Biochemist: The target is a lipocalin-like domain-containing protein from Bacteroidota, possibly just one domain of it: MQTSSESVQAVSNLVVSGSWSITSYVDSGTDETSDYAGYSFSFNSDGSLDAVNGSTMITGTWSVTSDDSSDDDDYDSTDDIDFNIFFAAPPNFEELSDDWDIVSRSSTRIELIDISGGNGGTDTLTFEKN

The starting binder is a nanobody: QVQLVESGGGLVQAGGSLRLSCAASGSISSVLAMGWYRQAPGKERELVAAIYFIGDSTYYADSVKGRFTISRDNAKNTVYLQMNSLKPEDTAVYYCAAWPREKVPKYWGQGTQVTVSS

Predicted starting complex, target first:
């Protein structure tokens, strides 16, 4: 049996282990994956998120949250999980900031999606463990 | 609801220093980062420096690296911008900003004028 709280913990436990690379980022149909080539991402247990490429380090934050504030019987508990990423700068990392939905996850891969309601754009973001 | 109050702006000679302060009040527990933007006449507002409340990691625009230092006092919910080796190009209105759990700043101060005379 899996609750929203257990799913949040499971995703959190997954991402804090090891380091990750962006293997796909599609911004409203445009593949921008190469903008993140060479960056290794560490999701730290304190909520900080480090992207390192050689001597360059970009820091942001992450969290996994649930909008299920009660013990209701929401059938699709995966849809209740936000995978939050925040970078204040630079612009190409600020672009990654969002309340991402989890499409799928495994021990080595996390697929994220953001569907913008007003403009019809869809962004996808995939991390794979190094 | 977060309120931001800036102080410390003024007139200073080139090569001088100023220290800006931004006191935050209200629903501060939802804030992930605070920072400083500046806007010079005829220019777009630009992010100058930011500090994350987790880990105290910092960001600086290239134009101010090595001269400006952002810091915070957690007990007072106050963020500081120490501006050293000031140049006429640093003349601008400086705005304190705060990021909630959203990717763009939601809360802004009224701004404080910094004028660097040559």
């Amino acid at each position: 049996m899996q609750t929203s709280s257990e799913s949040v913990q499971a995703v959190s436990n997954l991402v804090v282990s090891g380091s990750w690379s962006i293997t796909s980022y599609v911004d409203s149909g445009t593949d921008e994956t190469s903008d993140y080539a060479g960056y290794s991402f560490s999701f730290n247990s304190d909520g900080s998120l480090d992207a390192v490429n050689g001597s360059t380090m970009i820091t942001g934050t992450w969290s996994v949250t649930s909008d299920d504030s009660s013990d209701d019987d929401d059938y699709d508990s995966t849809d209740d999980i936000d995978f939050n990423i925040f970078f204040a700068a630079p612009p190409n990392f600020e672009e990654l900031s969002d309340d991402w939905d989890i499409v799928s996850r495994s021990s080595t891969r996390i697929e994220l999606i953001d569907i913008s309601g007003g403009n019809g754009g869809t962004d996808t973001l995939t991390f794979e463990k190094n | 609801q977060v309120q931001l109050v800036e102080s410390g702006g003024g007139l200073v000679q080139a090569g001088g220093s100023l220290r800006l302060s931004c006191a935050a009040s209200g629903s501060i527990s939802s804030v992930l980062a605070m920072g400083w933007y500046r806007q010079a006449p005829g220019k777009e507002r630009e992010l100058v420096a930011a500090i994350y409340f987790i880990g105290d990691s910092t960001y600086y625009a290239d134009s101010v690296k090595g001269r400006f230092t952002i810091s915070r006092d957690n007990a007072k919910n106050t963020v500081y911008l120490q501006m050293n080796s000031l140049k006429p190009e640093d003349t601008a209105v400086y705005y304190c900003a705060a990021w909630p759990r959203e990717k763009v700043p939601k809360y802004w101060g009224q701004g404080t004028q910094v004028t660097v005379s040559s």

Where do they meet?

Structural biologist: Structures and binding outcomes alike are computed here, not measured. With each chain numbered sequentially, the site spans target strand residues including G47, S48, T59 to T61 and F86, plus loop residues such as D46, A88, A89 and S97. Binder L32 in CDR1 and W99 in CDR3 lie against target F86, while CDR2 covers the neighboring strands.

Biochemist: The first step makes Y52F and I54F in CDR2 and K103F in CDR3. What happens?

Structural biologist: It ranks far worse, with no reliable pose. Binder Y52 starts out hydrogen-bonded to the backbone of target T59 and A88, I54 rests on D46 to S48 and T61, and K103 touches S97. Phenylalanine lacks tyrosine's hydroxyl, a plausible cost, though any of the edits could be responsible.

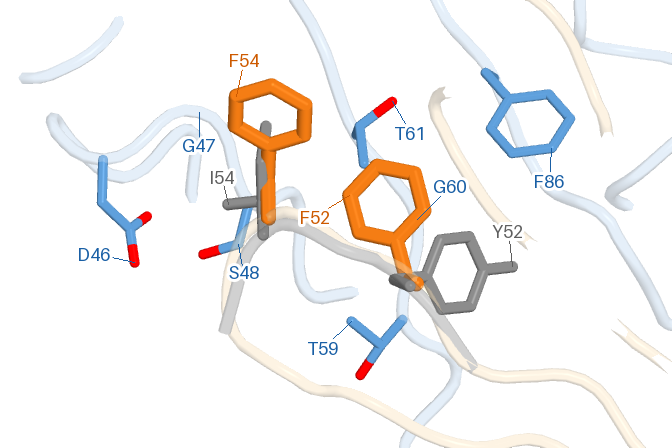
Y52F and I54F laid onto the earlier pose near target D46 to S48, T59 to T61 and F86, with old side chains gray, new ones orange and target residues blue. Dashes in these pictures mark polar contacts in a single prediction; a bond that most other predictions lack is treated as absent in the text.

Biochemist: What about I54E, with E102V and V104R in CDR3?

Structural biologist: That is a far poorer predicted binder, and it has no convincing placement. Binder E102 and V104 only graze target F86 and E94, so I suspect position 54, where glutamate would bring negative charge beside target D46.

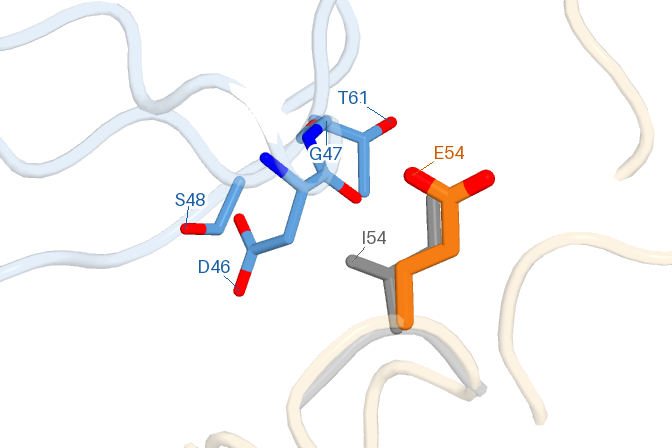
I54E with target D46, G47, S48 and T61.

Biochemist: And I54S, S57Y and E102I?

Structural biologist: They underperform badly in silico, leaving the pose uncertain. Serine would give up much of the surface binder I54 offers, and tyrosine adds bulk where S57 in CDR2 meets target T59. Neither can be separated from the edit at 102.

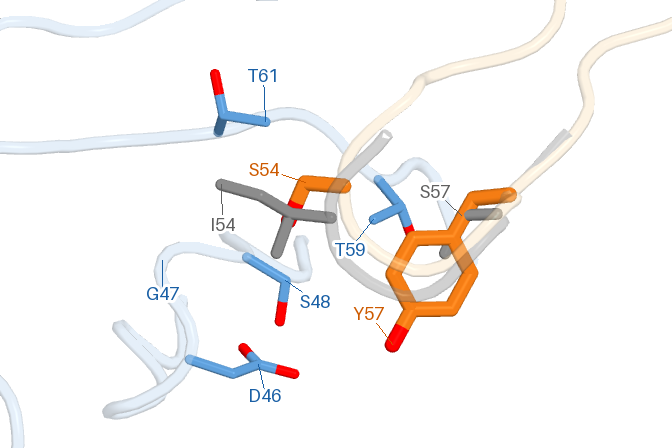
I54S and S57Y with target D46 to S48, T59 and T61.

Biochemist: How do A50V in CDR2 and E102Y fare?

Structural biologist: The pair ranks better and becomes the incumbent. Valine settles against target A88, which alanine hardly reached. Binder Y102 hydrogen-bonds to target N84 and lies against it and S97 to D99. Trading a carboxylate for a neutral ring plausibly suits that acidic stretch, but the edits share the credit. Binder I54 loses contact with target D46 and S48, and K103 with S97.

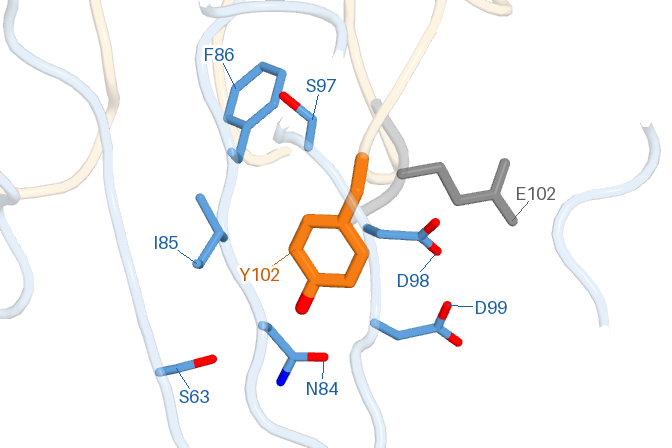
E102Y with target N84, F86 and S97 to D99.

Biochemist: With those carried forward, what do Y52K and K103L do?

Structural biologist: They are computed to be strongly unfavorable, and no dependable complex emerges. Binder K103 now only brushes the target, whereas Y52 spans target T59 to T61, F86 and A88. A flexible, charged lysine probably cannot replace that flat ring and its backbone hydrogen bonds.

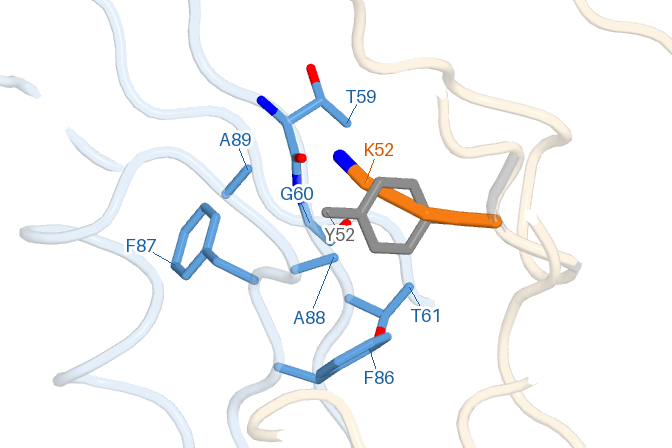
Y52K laid onto the earlier pose, with target T59 to T61, F86 and A88.

Biochemist: Take G55E in CDR2 with Y102L.

Structural biologist: The variant ranks far below the incumbent, without a trustworthy pose. Binder G55 sits at the edge of target D46, so glutamate might be repelled or strain the loop. Leucine also gives up the ring and hydrogen bond that Y102 presents to target N84.

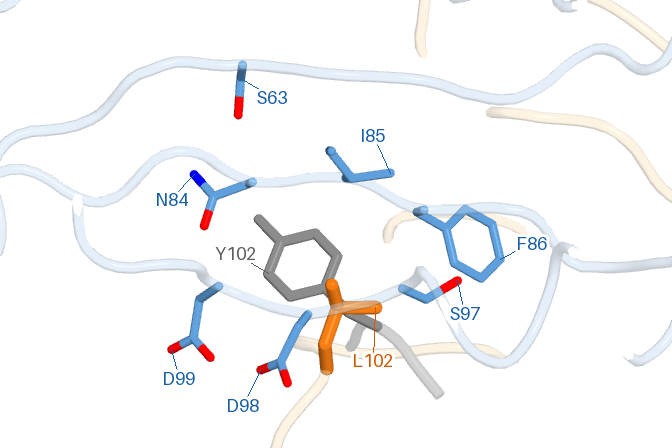
Y102L with target N84, F86 and S97 to D99.

Biochemist: Suppose L32S accompanies Y102E.

Structural biologist: Then we have a poorer predicted binder. Binder S32 still touches target F86, though serine offers less nonpolar surface. The restored glutamate merely skims F86, abandoning target N84 and S97 to D99, while binder K103 regains S97. That fits a useful ring at 102, although L32S clouds the comparison.

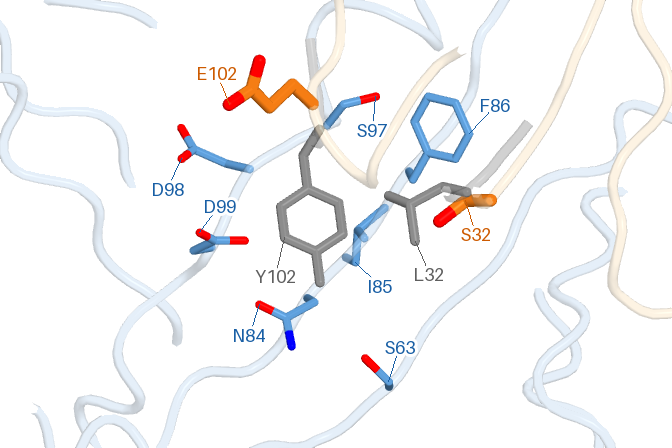
Y102E and L32S with target N84, F86 and S97 to D99.

Biochemist: How about Y59A in CDR2 with Y102F?

Structural biologist: It ranks about level, so the incumbent stays. Binder F102 loses the hydrogen bond but keeps tyrosine's packing and adds target F86, suggesting the ring matters more than the hydroxyl here. Position 59 lets go of target A89 and barely reaches T59. Binder L47 picks up target A88 and K103 picks up S97, which may compensate.

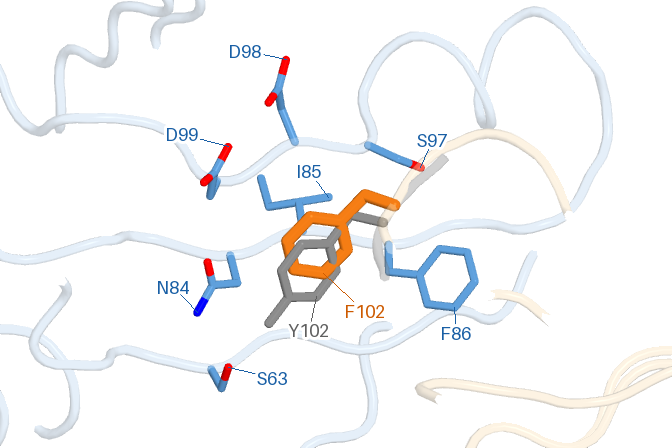
Y102F with target N84, F86 and S97 to D99.

Biochemist: And Y59K with Y102N at those same positions?

Structural biologist: That combination underperforms heavily in silico, and its placement is unresolved. Asparagine can hydrogen-bond but cannot cover target N84 and S97 to D99 as a ring does. Lysine would put a charge by the nonpolar A89. Either might account for the drop.

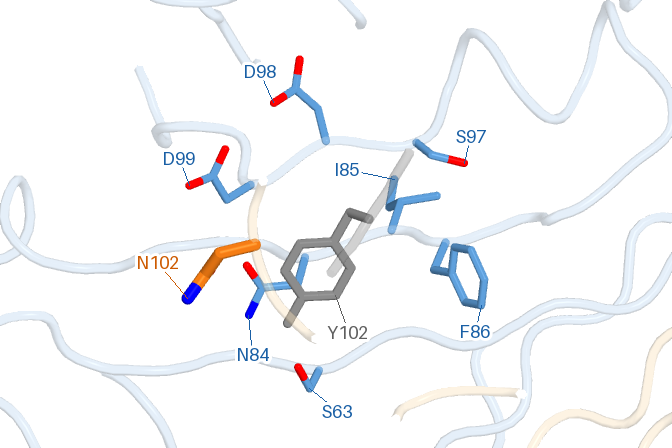
Y102N laid onto the earlier pose, with target N84, F86 and S97 to D99.

Biochemist: What comes of L32F and Y59R?

Structural biologist: A far poorer predicted binder, again lacking a credible pose. Phenylalanine may crowd target F86 where binder L32 fits. Since alanine at 59 is tolerated alongside Y102F, any harm from arginine would more likely reflect its charge or length than the lost contact with target A89.

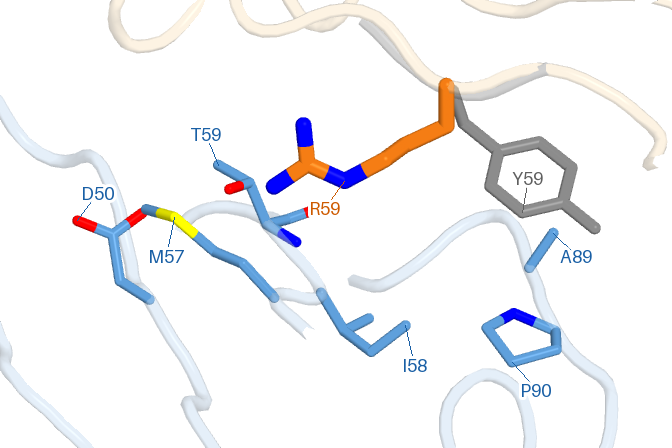
Y59R laid onto the earlier pose, with target D50, T59, A89 and P90.

Biochemist: Now Y52L, with W99V and R101L in CDR3?

Structural biologist: The set ranks far worse and yields no firm pose. Binder Y52 and W99 both press on target F86 and A88, and smaller aliphatic side chains would likely leave gaps there. Binder R101 hardly touches the target in the incumbent, and its edit cannot be judged in this company.

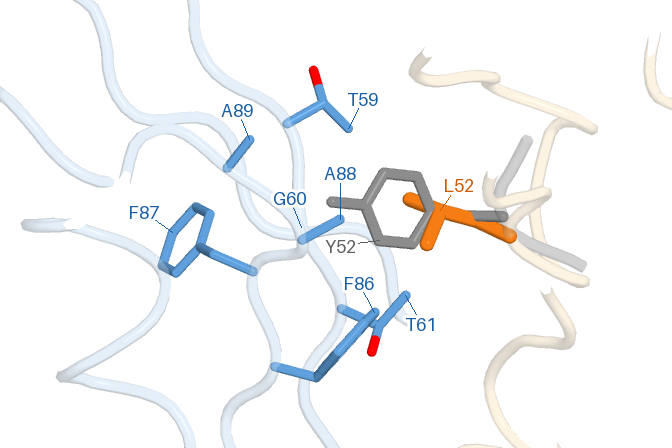
Y52L with target T59 to T61, F86 and A88.

Biochemist: What about I28T in CDR1 with R101L and V104F?

Structural biologist: This outperforms the incumbent in silico and replaces it. Binder L101 lies against target N84 and D99, where arginine only grazed F86. Position 28 makes no steady contact before or after, and 104 still just brushes target E94. Leucine's new packing is the visible gain, though no variant isolates it. Binder Y102 loses target D98 and is left skimming F86.

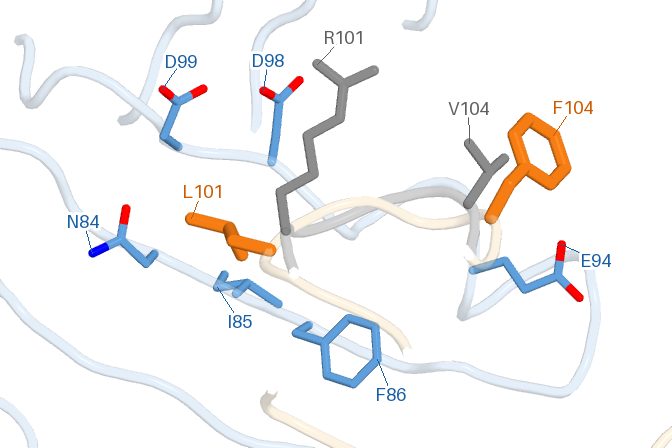
R101L and V104F with target N84, F86, E94, D98 and D99.

Biochemist: Keeping those edits, how do S57N, Y59M and Y102F do?

Structural biologist: They are computed to be unfavorable. Binder N57 only grazes target S48 and T59, whereas serine sat snugly on T59. M59 keeps target A89, and F102 stays peripheral, near F86 and S97. Binder K103 also loses a contact the incumbent makes with target E94. Looser packing around 57 and 103 could explain the decline.

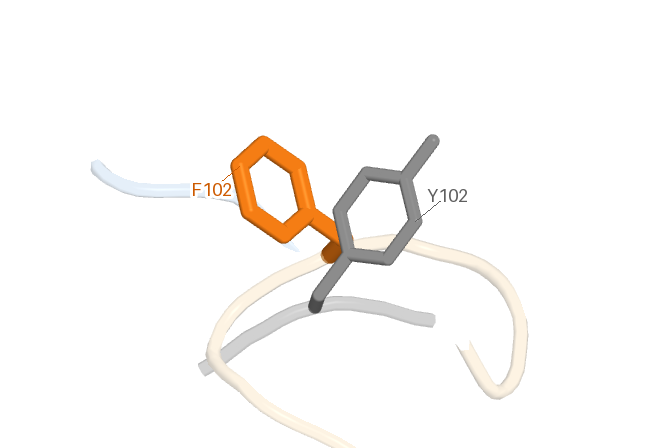
Y102F, with no target residue close enough to be drawn.

Biochemist: Consider Y52L, I54V and G55A, all in CDR2.

Structural biologist: They rank far worse. Binder L52 still covers target T59 to T61 and F86, but loses A88 and the backbone hydrogen bonds. V54 keeps the incumbent's contacts with target D46 to S48 and adds T61, while A55, like glycine, barely meets D46. The losses point to Y52, consistent with the other designs that replace it.

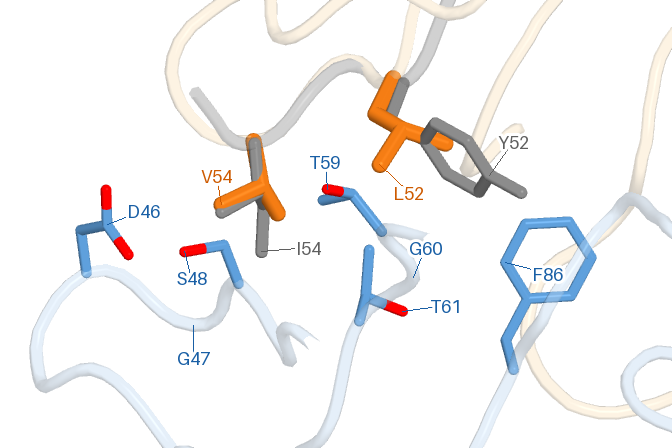
Y52L and I54V with target D46 to S48, T59 to T61 and F86.

Biochemist: What is the effect of L32V, with P100Q and L101I in CDR3?

Structural biologist: The result is a much poorer predicted binder. Binder V32 remains on target F86, position 100 still barely touches it, and I101 keeps target N84 but loses D99. Such small contact changes do not explain so large a fall. Removing proline may loosen CDR3, but that is conjecture.

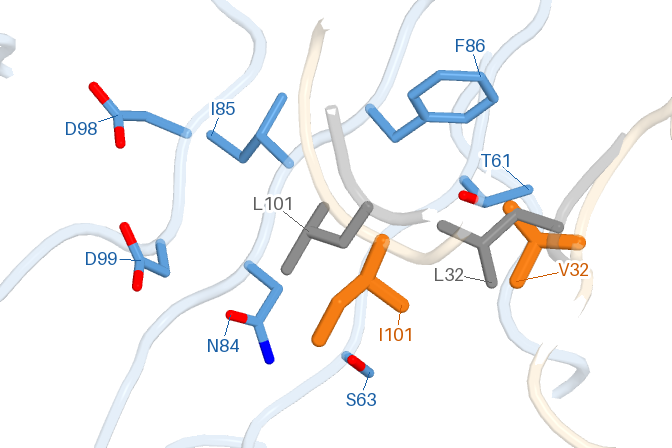
L101I and L32V with target N84, F86 and D99.

Biochemist: And L32Q together with Y102L?

Structural biologist: It underperforms in silico. Binder Q32 keeps target F86 and hydrogen-bonds to T61, and K103 trades target E94 for a salt bridge with D98. However, L102 has no steady contact, and L101 comes away from target N84 and D99. The ring at 102 may help position its neighbor, and the new polar contacts apparently do not make up for the lost packing.

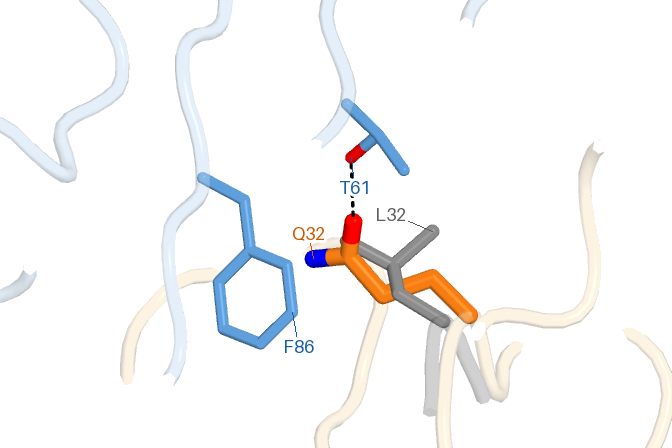
L32Q with target T61 and F86.

Biochemist: How does I54S fare with W99T?

Structural biologist: It is computed to be highly unfavorable, with no well-defined pose. Both edits substitute small polar side chains for larger nonpolar ones, probably stripping cover from target D46 to S48 at position 54 and from F86 and A88 at 99. Their shares cannot be told apart.

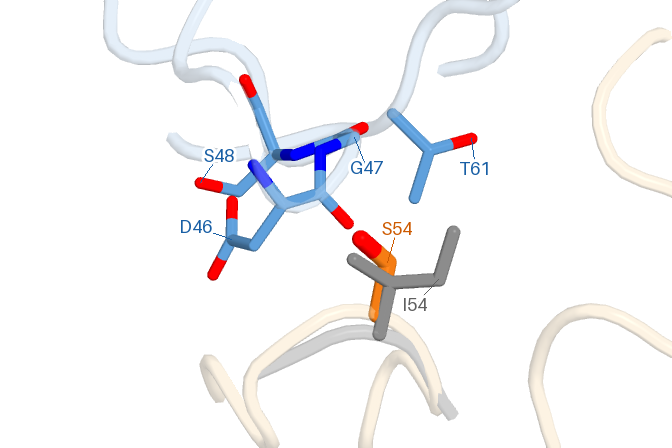
I54S laid onto the earlier pose, with target D46, G47, S48 and T61.

Biochemist: Which design is best overall?

Structural biologist: The one carrying I28T, A50V, R101L, E102Y and V104F. It ranks far better than the start, with moderate confidence in its predicted interface. Its sequence is: QVQLVESGGGLVQAGGSLRLSCAASGSTSSVLAMGWYRQAPGKERELVAVIYFIGDSTYYADSVKGRFTISRDNAKNTVYLQMNSLKPEDTAVYYCAAWPLYKFPKYWGQGTQVTVSS

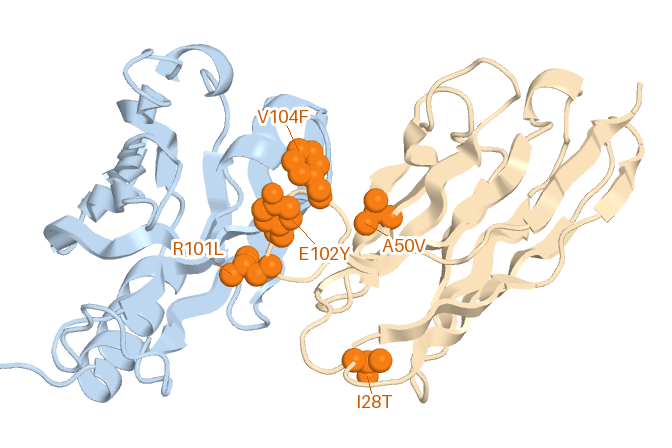
The whole final complex, with the target pale blue, the binder pale orange and side chains that differ from the start as orange spheres.

Biochemist: So what does this target want from a binder?

Structural biologist: The predictions favor nonpolar cover over target F86 and A88, supplied by binder L32, A33, V50, Y52 and W99. Tyrosine suits 52 because it combines packing with hydrogen bonds to the backbone of target T59 and A88. Around that center, they favor isoleucine at 54 against target D46 to S48, a small serine at 57 on T59, and leucine at 101 on N84 and D99. An aromatic ring is preferred at 102, even though it ends up with little direct contact. Binder Y59 on target A89 looks more dispensable, and K103 holds the edge at target E94.

The predictions argue against replacing Y52, shrinking W99 or changing L32, and against acidic side chains near target D46 or D98 and D99. Positive charge is no automatic remedy on this acidic target, since designs with lysine or arginine at 59 rank far worse. Every step combines edits, so these preferences are inferences about predicted binding.